The starting design is a 63-residue minibinder set against a HEPN domain-containing protein from Candidatus Desantisbacteria.

Target: MAKKYNSKDLIKYTVAQMKRRRYATAHAFWVFAFENFLEEAYKKVTGSEPDPNLTNREITDLLGRRGYNWRQLKNLNWKRNQIIHNAFINEDESGEFSRLTEELGYVIFNDKKSLKERKEEIDTELALE

Starting design: MITEEEAKKILKYVEKNKEELKKKGKRLLELFIFKLKQIISPDPDAKKLGKEVVEPSIKKFLN

Here is the predicted structure of the unmutated complex.
Amino acid sequence: MAKKYNSKDLIKYTVAQMKRRRYATAHAFWVFAFENFLEEAYKKVTGSEPDPNLTNREITDLLGRRGYNWRQLKNLNWKRNQIIHNAFINEDESGEFSRLTEELGYVIFNDKKSLKERKEEIDTELALE
Amino acid sequence: MITEEEAKKILKYVEKNKEELKKKGKRLLELFIFKLKQIISPDPDAKKLGKEVVEPSIKKFLN
């Protein structure tokens, strides 16, 4: 039976693996945390799971238009691409991975608004059209 | 739960047929490959994670 993990659990597991200095495993958990966050956020803002053919860039672009920090998401996605293409990264290059892990954690734990709530806030601020 | 040897066979098949499998979702295919790589890694925690999350990808791409 396939086990489902949400992004909050996965980022906590990432931190736990980093504390054990198991950086390769921590990088793997980080990738899954980021991927699950994108799917969770996409579903919040659109009401549906992302189409399997959407790229991460397309998802992050949409989330940026819906009130997410687009540059932050692009930076996280760039790191995700590095990890996927260089599997078994067993180090923390000058603290970069630690910093990106804190950043992803902040994004995951501070994403408390649905699409409707974010859109309503933006529409309210722009009601002056 | 798939074994490491099964994961190696699947990874070889997926990489050989990558262009055809991309039609079912490039993003999800990249994740499938990454899951398989965790299963064949020497790290026992990575193996466990990979084995726990790979089955939906197997069903999607190897059905």
């Amino acid at each position: 039976m396939a086990k489902k993990y949400n992004s909050k659990d996965l980022i906590k597991y990432t931190v736990a693996q980093m504390k054990r200095r198991r950086y390769a495993t921590a990088h793997a958990f980080w990738v899954f945390a980021f991927e699950n966050f994108l799917e969770e956020a996409y579903k919040k803002v659109t009401g549906s799971e992302p189409d399997p053919n959407l790229t991460n860039r397309e998802i992050t672009d949409l989330l940026g238009r819906r009130g997410y920090n687009w540059r932050q998401l692009k930076n996280l996605n760039w790191k995700r691409n590095q990890i996927i293409h260089n599997a078994f990264i067993n180090e923390d290059e000058s603290g970069e991975f630690s910093r990106l892990t804190e950043e992803l954690g902040y994004v995951i734990f501070n994403d408390k608004k649905s699409l409707k709530e974010r859109k309503e806030e933006i529409d309210t601020e722009l009601a002056l059209e | 739960m798939i074994t490491e040897e099964e994961a190696k066979k699947i990874l070889k098949y997926v990489e050989k047929n990558k262009e055809e499998l991309k039609k079912k979702g490039k993003r999800l295919l990249e994740l499938f490959i990454f899951k398989l790589k965790q299963i064949i890694s020497p790290d026992p925690d990575a193996k466990k994670l990979g084995k726990e999350v790979v089955e939906p990808s197997i069903k999607k791409f190897l059905n």

The binder's second helix lies across a nonpolar patch of the target formed by Ala28, Val31 and Phe32, with salt bridges nearby to Glu35, Glu39 and Arg80. Its third helix meets the target's Tyr5, Phe29 and Phe32. All structures and binding outcomes here are computed predictions, not measurements. Each mutation is made on the working design, the best so far, and is kept only if it improves on it.

The binder's Phe34, in the second helix, rests against the target's Ala28, Val31, Phe32, Ile83 and Ile84. In your opinion, does F34H push predicted affinity up or down?

Result: Down, sharply. No reliable bound structure emerges. Histidine keeps a ring but brings polar nitrogens, which probably find no partners on this greasy surface.

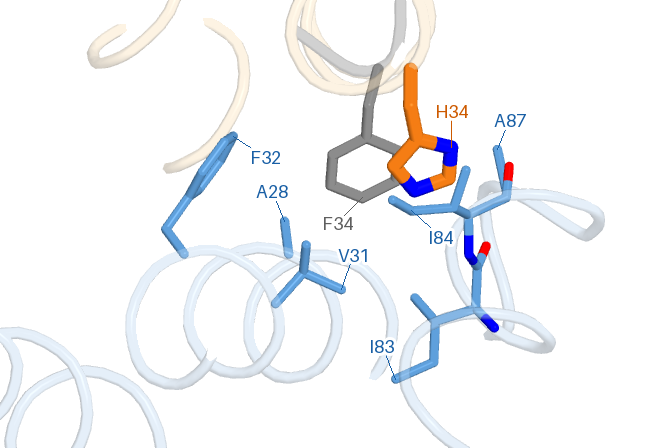
F34H overlaid on the earlier pose near the target's Ala28, Val31, Phe32 and Ile84, with the old side chain gray, the new one orange and target residues blue. Only one of the repeated predictions is pictured each time, with dashes for its possible hydrogen bonds; the text counts only contacts that most of the models share.

On the same helix, Leu28 only brushes the target's Glu39 and Pro52. Evaluate L28E: is it predicted to be a better binder, a worse one, or equivalent?

Result: A worse binder. The new glutamate just grazes Pro52. Its negative charge may be unwelcome so near the target's Glu39.

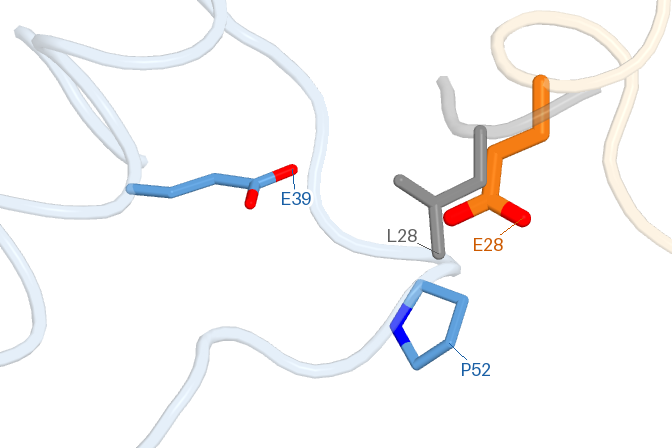
L28E beside the target's Glu39 and Pro52.

Glu55, in the binder's third helix, makes only faint contact with the target's Ala2. Is E55R predicted to bind worse than the working design?

Result: Yes, far worse. The complex can no longer be modelled with confidence. So slight a contact does not explain this, though reversing the charge might disturb the binder itself.

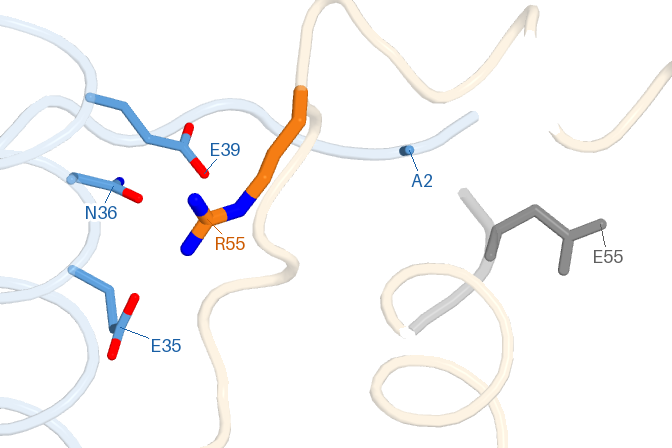
E55R overlaid on the earlier pose, with the target's Ala2, Glu35, Asn36 and Glu39.

The binder's Gln38, in the second helix, leans on the target's Ala28. Would Q38K be expected to bind less well than the working design?

Result: Yes, much less well. Its placement on the target becomes uncertain. Lysine probably puts a full charge where the nonpolar surface tolerates a neutral amide.

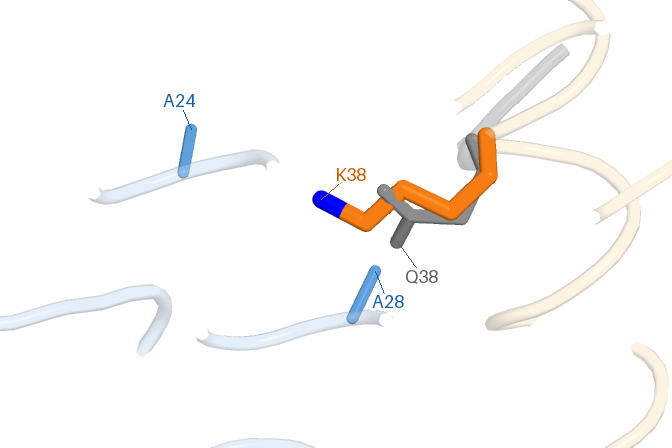
Q38K with the target's Ala24 and Ala28.

Arg27, in the binder's second helix, forms salt bridges with the target's Glu35 and Glu39 and lies against Asn56 and Ile59. Which way do you think R27L moves predicted affinity?

Result: Steeply down. No dependable binding arrangement is found. Leucine has neither the reach nor the charge to pair with the glutamates, so an anchor is probably lost.

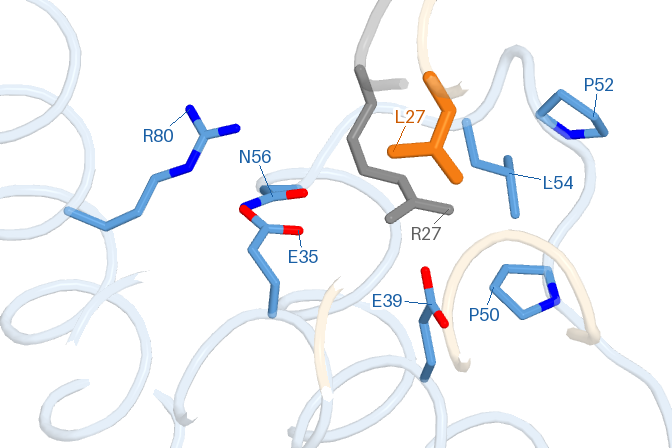
R27L overlaid on the earlier pose near the target's Glu35, Glu39 and Asn56.

From the third helix, the binder's Leu49 nestles among the target's Tyr5, Phe29 and Phe32. Assess L49K: better, worse or equivalent in predicted binding?

Result: Far worse. The prediction fails to settle on a complex. Burying lysine's charge in this aromatic cluster would likely cost it water without supplying an acidic partner.

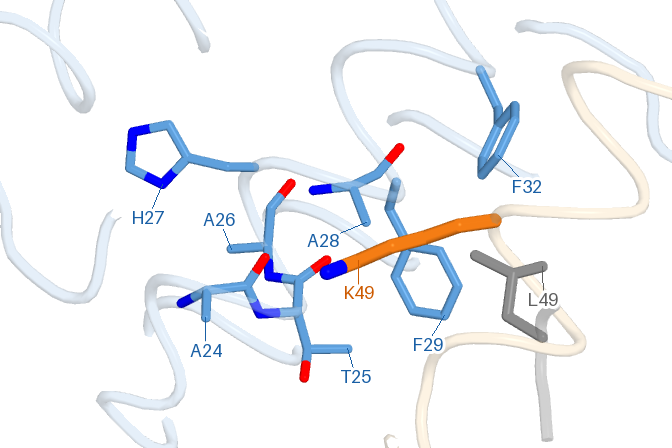
L49K overlaid on the earlier pose, with the target's Thr25, Ala28, Phe29 and Phe32.

Gly25, in the loop before the binder's second helix, skims the target's Pro52 and Asn53. Is the G25R variant a worse predicted binder than the working design?

Result: Yes, by a wide margin. It has no trustworthy docked position. The loop may need backbone angles that only glycine adopts easily, or there may be no room for a side chain.

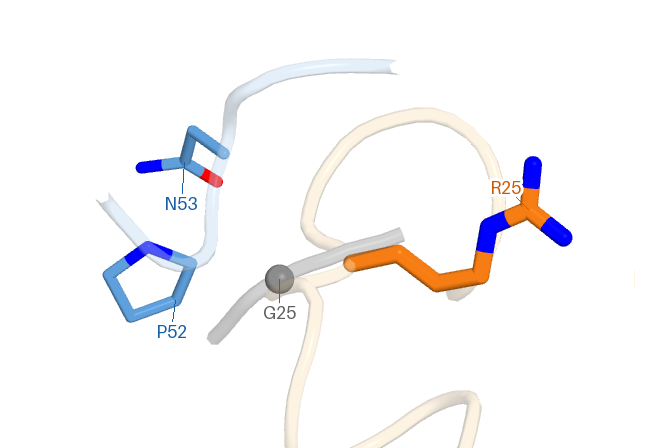
G25R overlaid on the earlier pose beside the target's Pro52 and Asn53.

The binder's Glu30, in the second helix, forms a salt bridge with the target's Arg80. Would E30F bind less well in the prediction?

Result: Yes, less well. The phenylalanine sits against the target's His85 instead, and the binder's Arg27 gains a hydrogen bond to the backbone of the target's Leu54. Neither compensates, perhaps because a bulky nonpolar ring suits this charged edge poorly.

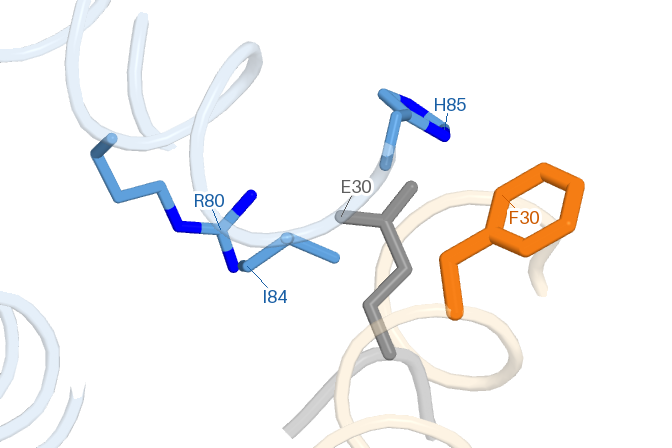
E30F with the target's Arg80, Ile84 and His85.

Val53, in the binder's third helix, touches the target's Tyr5 and Phe32. Would you say V53M raises or lowers predicted affinity?

Result: It raises it, and V53M joins the working design. Methionine meets the same rings. Its longer, flexible side chain probably fits them more closely, and it also favors a helix more than valine does.

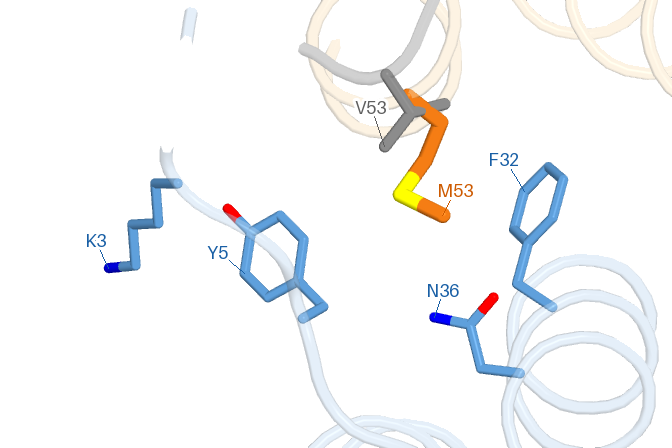
V53M with the target's Tyr5, Phe32 and Asn36.

Further along that helix, Lys60 scarcely reaches the target's Pro52. Evaluate K60F: a better predicted binder, a worse one, or equivalent?

Result: A better binder, so K60F is kept alongside V53M. The phenylalanine now rests on Pro52. Aromatic rings pair well with proline, which likely turns a glancing contact into a useful one.

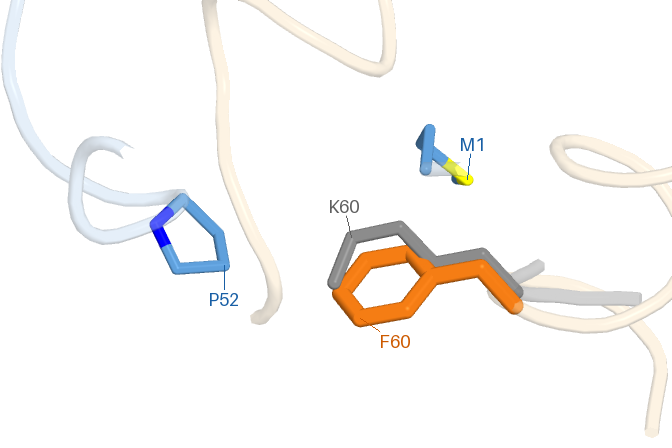
K60F with the target's Met1 and Pro52.

In the working design, the binder's Phe34 covers the target's Ala28, Val31, Phe32 and Ile84. Is F34R predicted to be worse at binding?

Result: Yes, far worse. No convincing complex forms in the model. As with histidine, the likely trouble is a polar group on a nonpolar patch, this time fully charged.

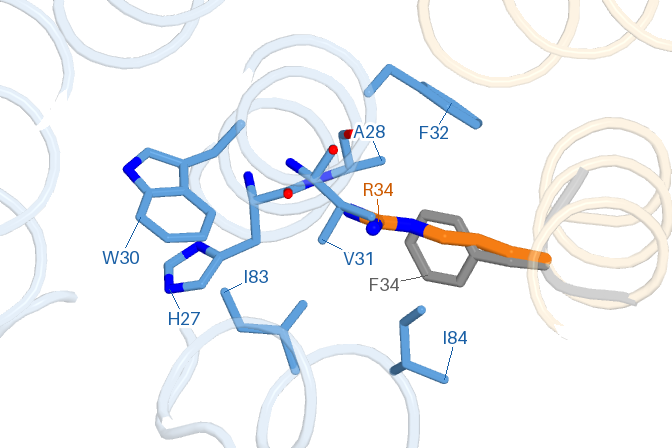
F34R overlaid on the earlier pose near the target's Ala28, Val31, Phe32 and Ile84.

The binder's Glu30 still pairs with the target's Arg80. Would the shorter E30D be expected to bind less well than the working design?

Result: No, about as well, and glutamate stays. Aspartate only brushes Arg80 and Ile84, so the salt bridge itself seems dispensable. Taken with E30F, this suggests that a modest, acidic side chain matters more than the exact pairing.

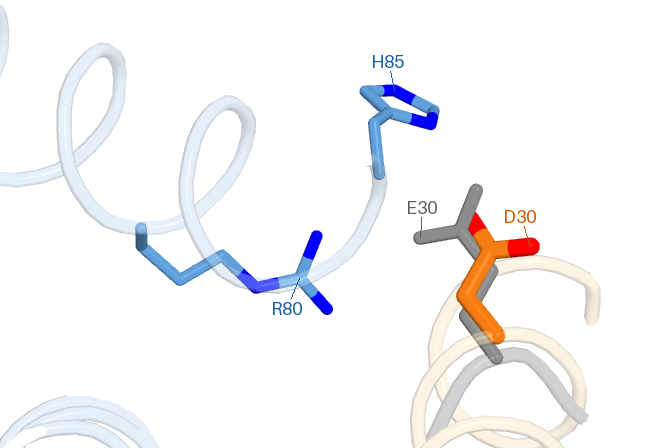
E30D with the target's Arg80 and His85.

The binder's loop residue Gly25 remains in light contact with the target's Pro52 and Asn53. What is your view of G25I: predicted affinity up or down?

Result: Down, heavily. The binder cannot be placed with any certainty. Since a charged and a nonpolar replacement fare alike, glycine's small size or backbone freedom is probably what counts.

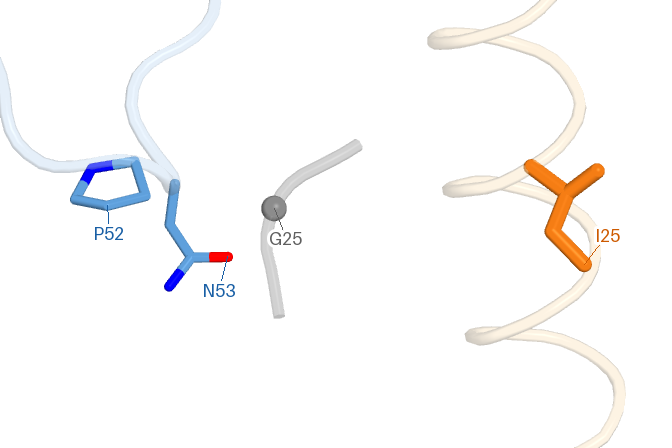
G25I overlaid on the earlier pose beside the target's Pro52 and Asn53.

Ser57, in the binder's third helix, has no consistent contact with the target. Judge S57M: better, worse or equivalent as a predicted binder?

Result: Far worse. The modelled complex becomes unreliable. Target contacts offer no explanation, although the larger side chain might crowd the binder's own helices.

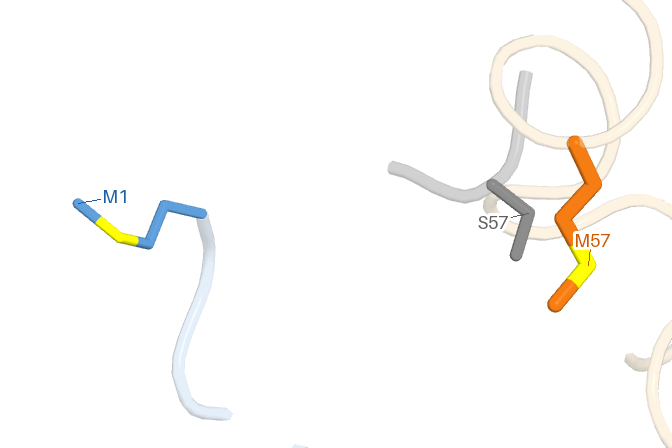
S57M with the target's Met1.

Glu52, also in the third helix, lies against the target's Tyr5 and hydrogen bonds to it. Is E52W worse than the working design in predicted binding?

Result: Yes, it is worse. Tryptophan contacts the target's Lys4 and Tyr5, and the hydrogen bond to Tyr5 is now a backbone one. The added bulk apparently does not replace what glutamate's polar side chain provides.

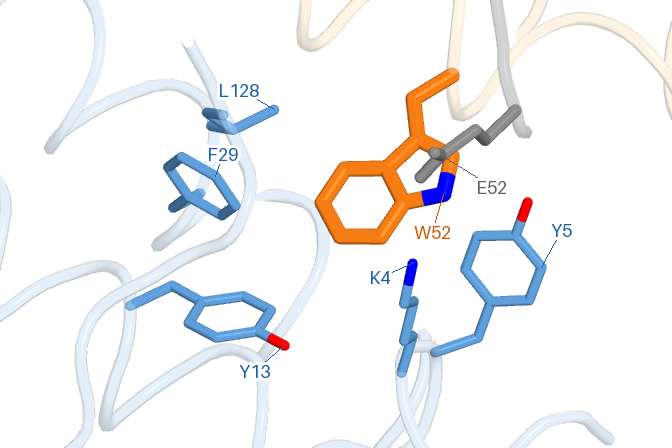
E52W with the target's Lys4, Tyr5, Tyr13 and Phe29.

The binder's Phe34 still sits on the target's Ala28, Val31, Phe32 and Ile84. Would F34L be predicted to bind less well than the working design?

Result: No, it would bind far better, and F34L is carried forward. Leucine keeps Ala28, Val31 and Phe32 but lets go of Ile84. Elsewhere, the binder's Arg27, Glu30 and Gln38 gain packing against the target's Glu35, Ile84 and Phe29 respectively. The binder's Asp45 loses its salt bridge to the target's Arg22, and Leu49 loses touch with Phe32. These shifts suggest that a smaller, still nonpolar side chain lets the second helix seat more snugly.

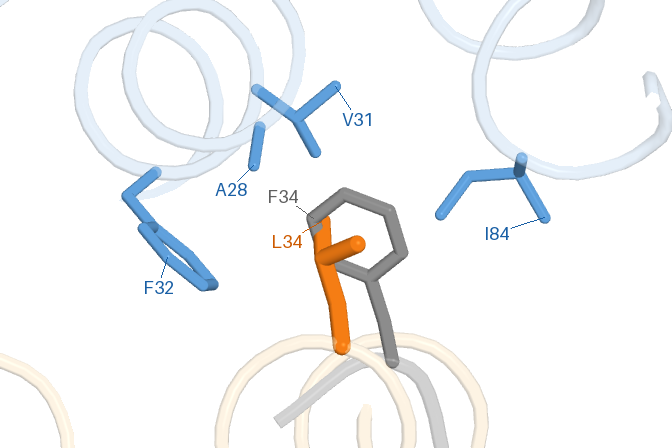
F34L with the target's Ala28, Val31, Phe32 and Ile84.

The binder's new Leu34 fits against the target's Ala28, Val31 and Phe32. Do you think its isomer, in L34I, sends predicted affinity up or down?

Result: Down, and by a lot. Isoleucine keeps Ala28 and Phe32 but trades Val31 for Ile84, while the binder's Asp43 gains contact with the target's Arg22. Being nonpolar is evidently not enough. Branching next to the backbone probably fits both the patch and the helix less well.

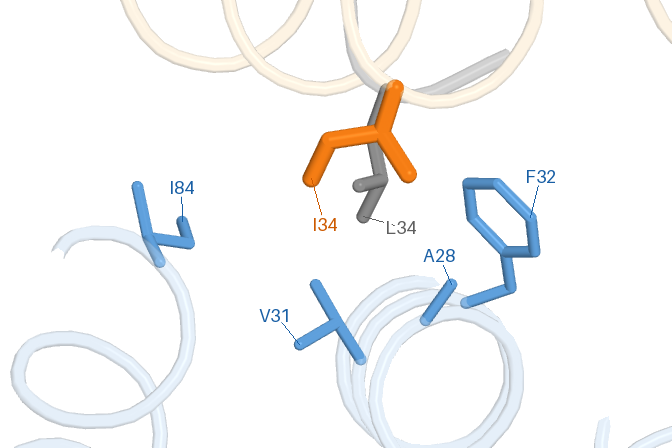
L34I with the target's Ala28, Val31, Phe32 and Ile84.

Ala46, in the binder's third helix, makes a backbone hydrogen bond to the target's Tyr13. Evaluate A46L: is predicted binding better, worse or equivalent?

Result: Far worse. Leucine reaches the target's Gln17, Thr25 and Phe29, but the hydrogen bond disappears. The binder's Asp45 also loses its packing on Tyr13, and Met53 loses Phe29. The extra bulk probably props the helix away from the surface.

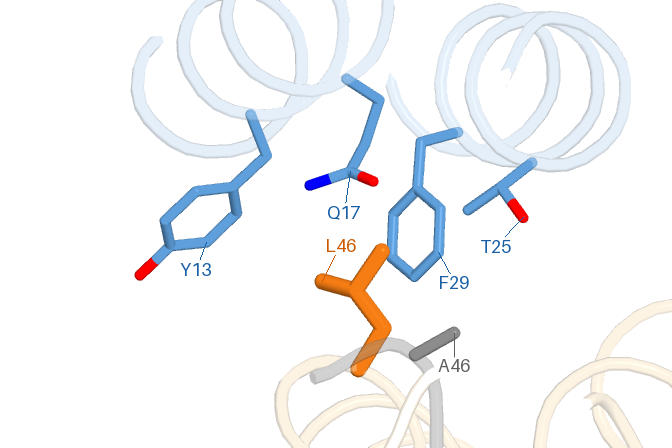
A46L with the target's Tyr13, Gln17, Thr25 and Phe29.

The best design overall carries V53M, K60F and F34L. It is predicted to bind far better than the starting design, with a confidently modelled interface.

Final design: MITEEEAKKILKYVEKNKEELKKKGKRLLELFILKLKQIISPDPDAKKLGKEMVEPSIKFFLN

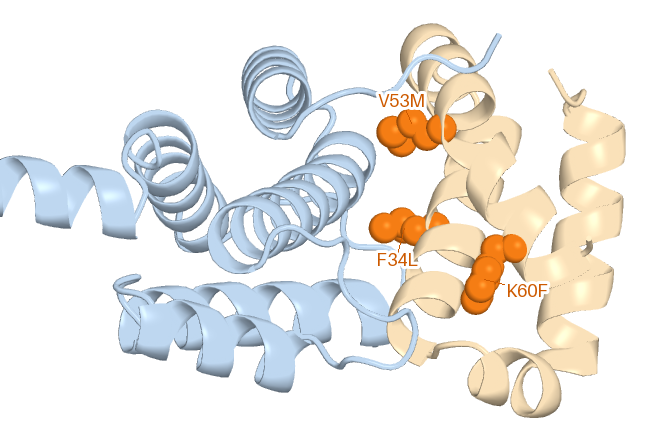
The whole final complex, with the target pale blue, the binder pale orange and the side chains that differ from the start as orange spheres.

Against this target, the predictions favor a closely fitted nonpolar center. Binder position 34 does best with leucine on the target's Ala28, Val31 and Phe32, with Leu31 and neutral Gln38 alongside. The binder's Leu49 and Met53 cover the aromatic surface around the target's Tyr5 and Phe29, while Leu28 and Phe60 rest on its Pro52.

Around that center, the predictions favor the binder's Arg27 against the target's Glu35 and Glu39, an acidic residue at position 30 near Arg80, and Glu52 beside Tyr5. In the final model, the binder's Asp43 and Asp45 also pair with the target's Arg22 and Arg20 respectively, though neither was tested by mutation.

The predictions argue against polar residues or isoleucine at binder position 34, positive charge at 38, 49 or 55, negative charge at 28, and large rings at 30 or 52. They also favor keeping the binder's Gly25, Ala46 and Ser57 small, even where little contact with the target is visible.